User: Which surface of the target does this minibinder cover? The target is a STAS domain-containing protein from Armatimonadota.

Target: MYLLSLHEDRSLIEASLGGRVTADEVSVLLDEIDEIVDQFESQGFSLLIDHSLAKTMDQHARAQLADLKDACLSRGAMKIVTVVASDEEVARNVNERFHWAMEGREQYVLDSSRIEWPATKVARTSLAA

Starting binder: RIRLLPSHRVTVRVLSVEPGKILFEFDDGFQFTLASDELFENLSEEELEILAAMLEKAAERRRR

Predicted structure:
Amino acid sequence: MYLLSLHEDRSLIEASLGGRVTADEVSVLLDEIDEIVDQFESQGFSLLIDHSLAKTMDQHARAQLADLKDACLSRGAMKIVTVVASDEEVARNVNERFHWAMEGREQYVLDSSRIEWPATKVARTSLAA
Amino acid sequence: RIRLLPSHRVTVRVLSVEPGKILFEFDDGFQFTLASDELFENLSEEELEILAAMLEKAAERRRR
Repeated sequence: MYLLSLHEDRSLIEASLGGRVTADEVSVLLDEIDEIVDQFESQGFSLLIDHSLAKTMDQHARAQLADLKDACLSRGAMKIVTVVASDEEVARNVNERFHWAMEGREQYVLDSSRIEWPATKVARTSLAA
Repeated sequence: RIRLLPSHRVTVRVLSVEPGKILFEFDDGFQFTLASDELFENLSEEELEILAAMLEKAAERRRR
């Protein structure tokens, strides 16, 4: 199952996956995110993917999430943050996606509470604390 | 049909139900879409606990 929302003030798409995650669910999630990304056109946006509460995620679903990240990066994603369940998973993902992690375009964390989201063209006054 | 989900400190209400999708609203008016391949009435107690934890994390992210 997944939760999906849009934080317009930060141009942030938030997706959370939990329990049993299937390729079919991820396919529907991808279609919904694609529609949201269309609303940004050429403007920048950010993506939060939290799958730290996923109990099972098949190999096909994992591949689709990687494809989602690639598609978003090509379409204006300034930053993608992925919340994972363990430090081992952090290290594995950084190694698999080394280029983006080194450029700071992708970040893998156990907790998203300290993430600073990039400013967008629409959010010119991001001085609110 | 409105269905309150279990939560430890989070209040949500159901705004709409479609096959495989539920729109939730937090008490501050912020909205989330929940989706699953399974019918939501078939979720086990364990799956409902996971959903509650996902909603709590989402609420915490809104508080900073």

Expert: It covers the edge and one face of the target's beta sheet. The binder's third strand pairs with the backbone of target Tyr2 and Leu4, while its helix lies across target Met1, Leu3 and Gly18 and reaches the acidic Glu14 and Asp50. All structures and outcomes here are computed predictions, not measurements.

User: In the binder, would arginine in place of Gly20, threonine in place of Ala35 and asparagine in place of Arg64 mature affinity? Only Ala35 has a steady partner, target Tyr2.

Expert: Yes, predicted affinity improves, making this the best design so far. Thr35 keeps the backbone pairing with target Tyr2, Asn64 grazes target Ser113, and the new arginine finds no lasting partner. Binder Glu38 gains a salt bridge to the target's own Arg20, which may help, but no single change can be credited.

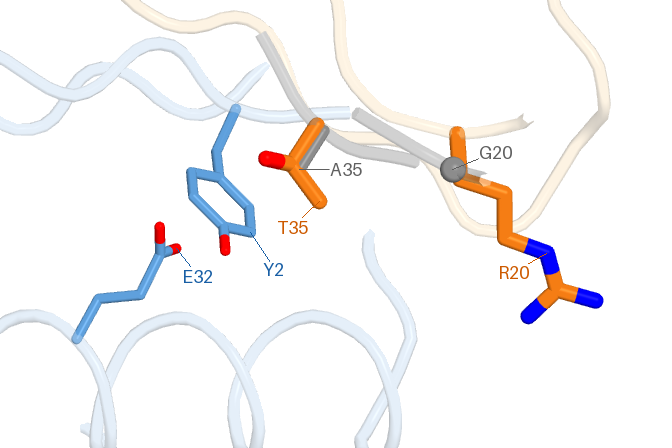
Threonine in place of Ala35 and arginine in place of Gly20, with old side chains gray, new ones orange, and target Tyr2 and Glu32 blue. Dashes in these pictures mark polar contacts in a single prediction; only those that persist from model to model count as bonds in the text.

User: Rate tyrosine in place of Glu38, valine in place of Lys57 and threonine in place of Arg61. Glu38 pairs with target Arg20, Lys57 with target Asp50, and Arg61 with target Glu14 and Asp50.

Expert: Harmful to predicted binding, most likely. The binder cannot be placed reliably, perhaps because those salt bridges disappear together.

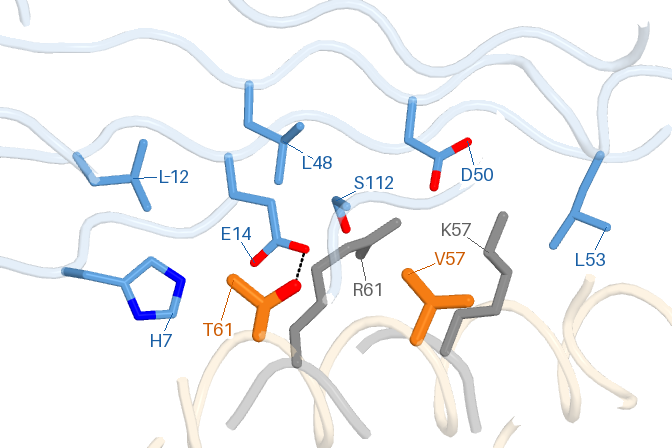
Threonine in place of Arg61 and valine in place of Lys57, with target Glu14, Asp50 and Leu53.

User: Would serine in place of Phe30, alanine in place of Leu34 and tyrosine in place of Met54 raise or lower binding? Phe30 covers target Ser5 and His7, while the others share target Met1 and Leu3.

Expert: Lower it sharply, the prediction says. No dependable arrangement emerges, so stripping and reshaping the hydrophobic core is only a plausible cause.

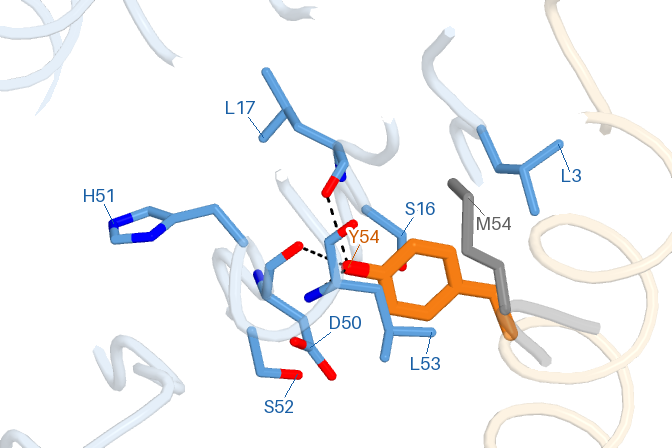
Tyrosine in place of Met54, with target Leu3, Ser16 and Leu53.

User: Would arginine in place of Lys21 and asparagine in place of Thr35 mature affinity? The current residues meet target Glu32 and Tyr2, respectively.

Expert: No, predicted affinity stays about flat, and neither is kept. Both contacts survive, probably because arginine preserves the charge and strand pairing relies on the backbone.

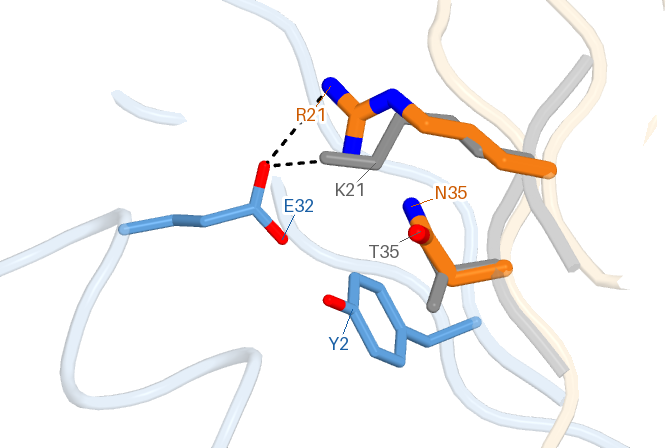
Asparagine in place of Thr35 and arginine in place of Lys21, with target Tyr2 and Glu32.

User: How would you rate methionine in place of Phe32 and threonine in place of Ser36? Phe32 rests on target Leu3, Ser5 and Glu14, and Ser36 on target Met1.

Expert: Most likely beneficial in the model, and both carry forward. They keep their partners, while binder Leu51 reaches target Leu3 and binder Arg62 reaches target His7, although binder Asp37 loses its hydrogen bond to target Thr22. Flexible methionine may let the helix settle, but the threonine could also contribute.

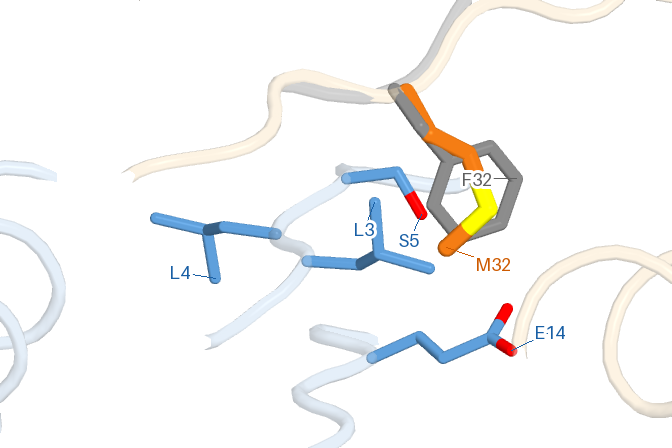
Methionine in place of Phe32, with target Leu3, Ser5 and Glu14.

User: Would methionine in place of Thr36 and asparagine in place of Ala58 raise or lower binding? Thr36 touches target Met1, and Ala58 just brushes target Glu14.

Expert: A large drop is predicted. Met36 still meets target Met1, and Asn58 hydrogen-bonds to target Ser5 and Glu14, but binder Met32, Lys57 and Arg61 each give up existing contacts. The larger side chains may disturb their neighbours' fit.

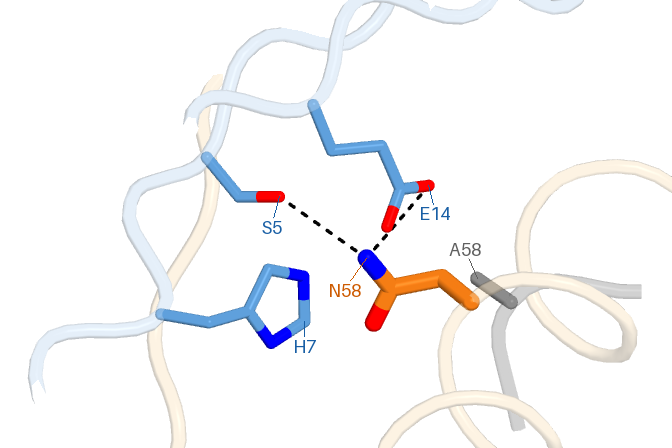
Asparagine in place of Ala58, with target Ser5, His7 and Glu14.

User: Would serine in place of Asp37, phenylalanine in place of Met54 and phenylalanine in place of Arg61 mature affinity? Asp37 meets target Glu25, Met54 sits among target Met1, Leu3, Gly18 and Leu53, and Arg61 bridges target Glu14 and Asp50.

Expert: No, predicted affinity erodes badly. Ser37 keeps a backbone hydrogen bond with target Glu25, Phe54 loses target Met1, Tyr2 and Gly18, and Phe61 turns toward target Leu12 and Trp117. Poorer core packing may be responsible, though this variant cannot separate the changes.

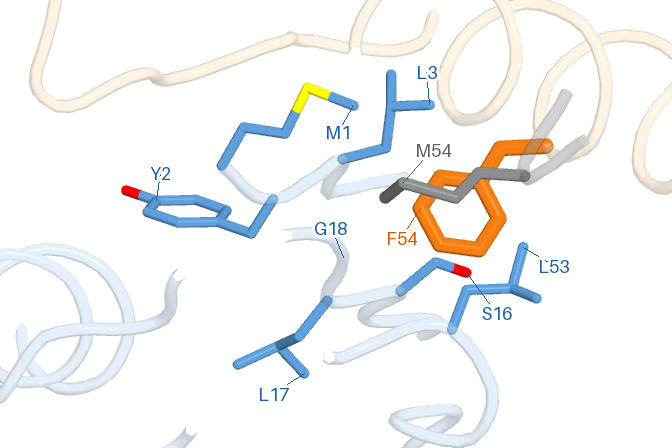
Phenylalanine in place of Met54, with target Met1, Tyr2, Leu3 and Gly18.

User: Rate asparagine in place of Lys21, valine in place of Glu47 and isoleucine in place of Lys57. The lysines pair with target Glu32 and Asp50, and Glu47 skims target Met1.

Expert: Very harmful, by the prediction. Val47 settles against target Met1, but Asn21 has no stable partner and Ile57 hardly reaches target Asp50 or Leu53. Losing the salt bridges probably outweighs the added packing.

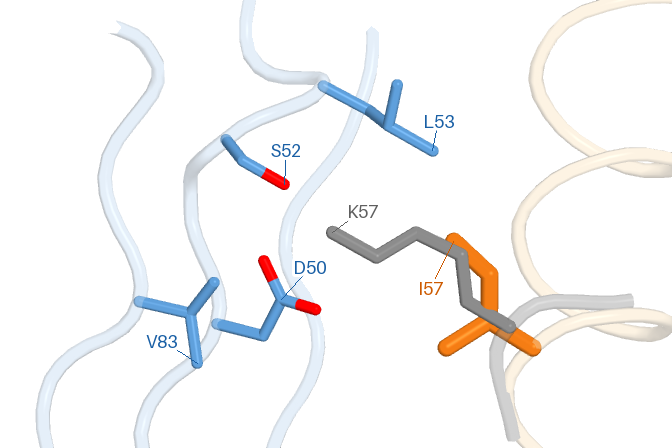
Isoleucine in place of Lys57, with target Asp50, Ser52 and Leu53.

User: Would serine in place of Asp37 alone raise or lower binding? This loop aspartate lies against target Glu25, close to target Asp24.

Expert: It is expected to raise it, giving the best design so far. Ser37 keeps the backbone hydrogen bond with target Glu25 and adds side-chain hydrogen bonding. A neutral hydroxyl likely suits this acidic patch because it can donate a hydrogen bond without being repelled.

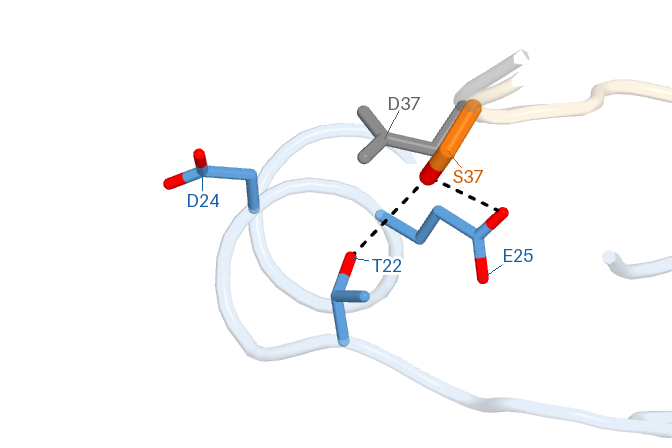
Serine in place of Asp37, with target Thr22, Asp24 and Glu25.

User: Would alanine in place of Leu34 and aspartate in place of Glu47 mature affinity? Leu34 covers target Met1 and Leu3, while Glu47 only grazes that methionine.

Expert: No, modelled affinity falls steeply. Asp47 contacts target Met1, but Ala34 scarcely reaches target Tyr2 and Leu3, probably leaving a hydrophobic gap.

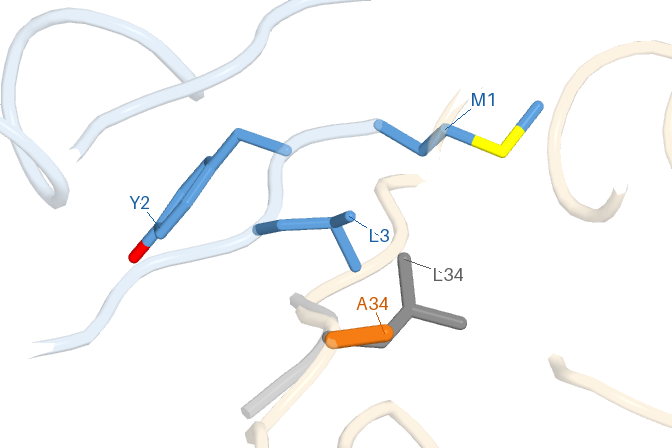
Alanine in place of Leu34, with target Met1, Tyr2 and Leu3.

User: Rate glutamine in place of Arg62, which leans on target His7.

Expert: Most likely harmful to computed binding. Gln62 makes only glancing contact there, and binder Arg61 stops packing against target Ser112. Arginine's reach may steady this end of the helix.

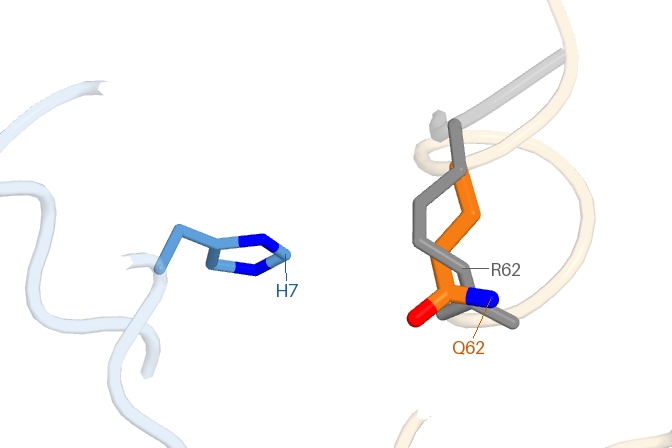
Glutamine in place of Arg62, with target His7.

User: Would phenylalanine in place of Met54 alone raise or lower binding? The methionine touches target Met1, Leu3, Ser16, Leu17, Gly18 and Leu53.

Expert: Lower it greatly, in the model. Phe54 has the same neighbours, but binder Ser37 loses its hydrogen bonds to target Glu25, and binder Met32 leaves target Glu14. The rigid ring may shift the binder where a flexible chain adapts.

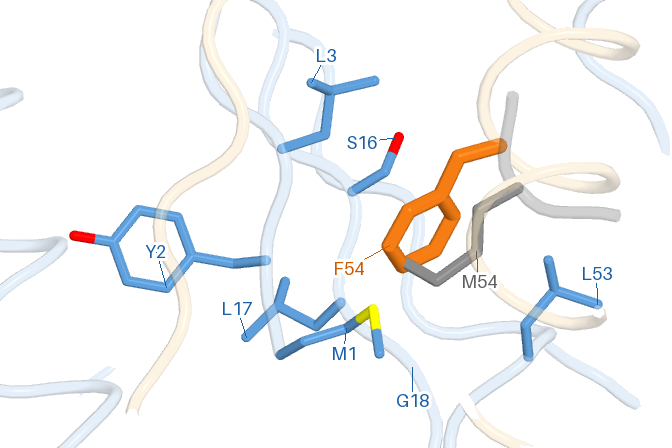
Phenylalanine in place of Met54, with target Leu3, Ser16, Gly18 and Leu53.

User: Would tyrosine in place of Gln31 and tyrosine in place of Arg61 mature affinity? Gln31 brushes target Ser5, and Arg61 forms salt bridges with target Glu14 and Asp50.

Expert: No, predicted affinity erodes severely. Tyr31 makes a backbone hydrogen bond with target Ser5, while Tyr61 lies against target Glu14 and Leu48 and hydrogen-bonds to target Asp50 and Ser112. Covering the acids without balancing their charge may be costly, though Tyr31 could share the blame.

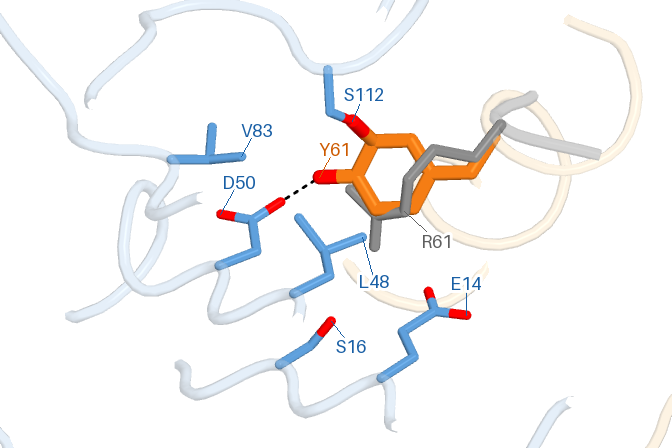
Tyrosine in place of Arg61, with target Glu14, Leu48, Asp50 and Ser112.

User: Rate alanine in place of Leu39 and phenylalanine in place of Arg61. Leu39 has no regular target partner, and Arg61 holds those same salt bridges.

Expert: Beneficial, the prediction suggests, and both carry forward. Ala39 stays off the interface, while Phe61 nestles among target His7, Leu12, Leu48, Ser112 and Trp117. Unlike tyrosine, it leaves the acids for a largely hydrophobic patch, which may repay the lost salt bridges. A contribution from Ala39 cannot be excluded.

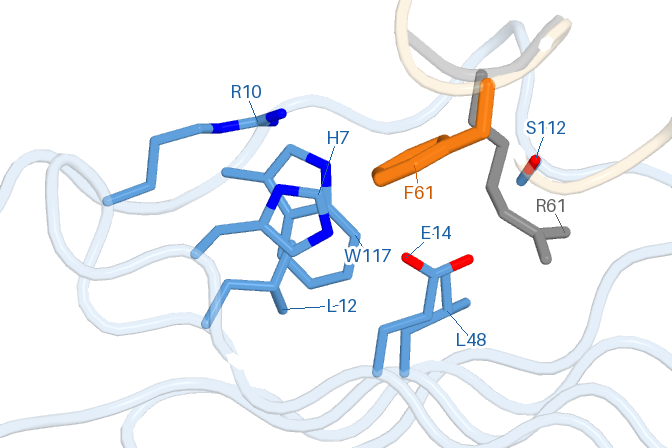
Phenylalanine in place of Arg61, with target His7, Leu12, Leu48 and Trp117.

User: On this background, would phenylalanine in place of Met54 raise or lower binding? Met54 still spans target Met1, Leu3 and Gly18.

Expert: Lower predicted binding, most likely. Phe54 trades target Met1 and Gly18 for target Asp50, and binder Ile50 slips off target Gly19 and Lys55, again suggesting a shape mismatch.

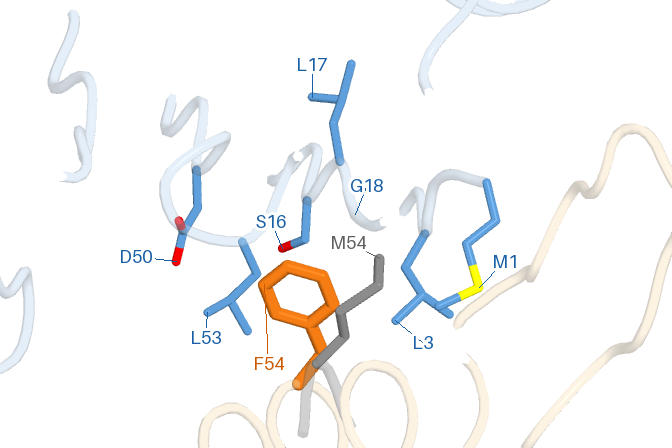
Phenylalanine in place of Met54, with target Met1, Gly18 and Asp50.

User: Would threonine in place of Ile50 with phenylalanine in place of Met54 mature affinity? Both current residues touch target Met1 and Gly18, and Ile50 also reaches target Gly19 and Lys55.

Expert: No, computed affinity drops heavily. Phe54 retains methionine's partners, but Thr50 keeps only target Met1 and Gly18, and binder Ser37 leaves target Glu25. A smaller neighbour apparently does not compensate for the ring.

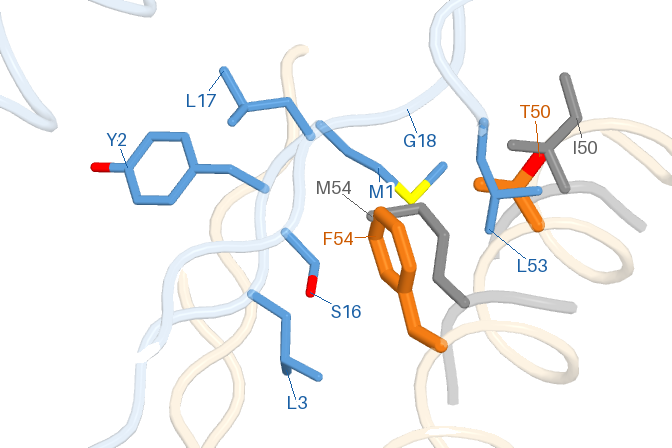
Phenylalanine in place of Met54 and threonine in place of Ile50, with target Met1, Leu3 and Gly18.

User: Rate alanine in place of Leu34 with phenylalanine in place of Met54. Both originals cover target Met1 and Leu3.

Expert: Strongly harmful, as modelled. Both replacements keep target Leu3, but they and binder Thr36 lose target Met1, and binder Ser37 loses its hydrogen bonds to target Glu25. The packing around the target's first residue seems to loosen.

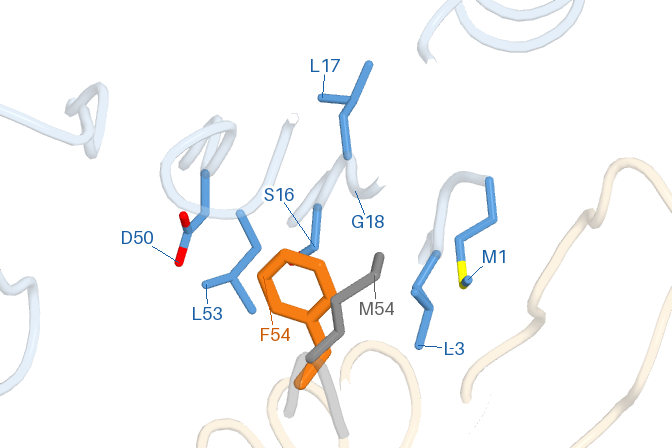
Phenylalanine in place of Met54, with target Met1, Leu3 and Leu53.

User: Would isoleucine in place of Leu4, phenylalanine in place of Met54 and glutamine in place of Arg62 raise or lower binding? Binder Leu4 has no lasting contact, Met54 lies between target Met1 and Leu53, and Arg62 meets target His7.

Expert: They are expected to lower it substantially. Ile4 remains unengaged, Phe54 loses target Met1, and Gln62 only skims target His7 and Arg10. The latter two changes each hurt alone, so they probably explain the decline.

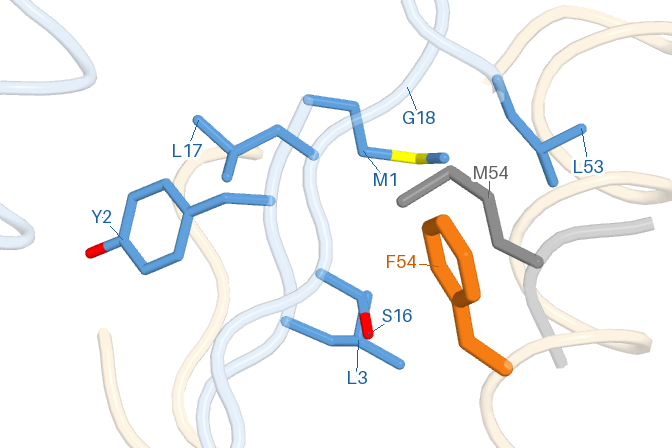
Phenylalanine in place of Met54, with target Met1, Ser16, Leu17 and Leu53.

User: Which design is best overall?

Expert: The variant that introduces Ala39 alongside Phe61. It also carries Arg20, Met32, Thr35, Thr36, Ser37 and Asn64, and is predicted to be far better than the start, with a confidently modelled interface.

Its sequence is: RIRLLPSHRVTVRVLSVEPRKILFEFDDGFQMTLTTSEAFENLSEEELEILAAMLEKAAEFRRN

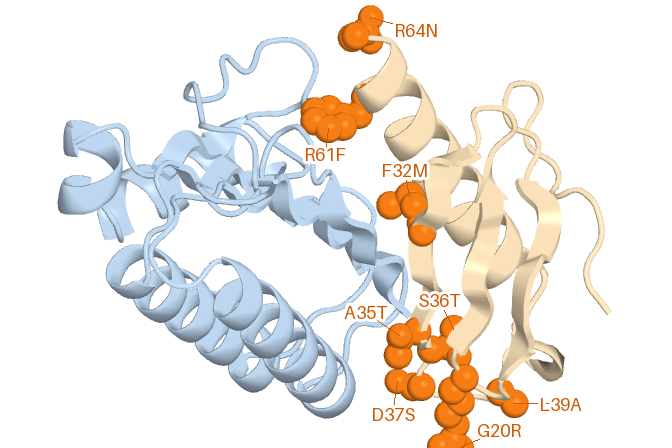
The whole final complex, with the target pale blue, the binder pale orange and side chains that differ from the start as orange spheres.

User: What does this target want from a binder?

Expert: The predictions favor backbone pairing from binder positions 33 and 35 to target Leu4 and Tyr2, beside a hydrophobic core in which binder Leu34, Ile50, Leu51 and Met54 enclose target Met1 and Leu3. Binder Phe30, Met32 and Thr36 extend that packing along the strand.

Around the core, they favor a small neutral hydrogen-bond donor at binder position 37, and positive charges at 21 and 57 facing target Glu32 and Asp50. At the helix end, they favor arginine at 62 against target His7 and, in the company of binder Ala39, phenylalanine at 61 against target Leu12 and Trp117.

The clearest things to avoid in the binder are an aromatic ring at 54, aspartate at 37 and glutamine at 62. Alanine at 34, valine or isoleucine at 57, asparagine at 58, and threonine or tyrosine at 61 also look unfavorable, though each appears only alongside other changes.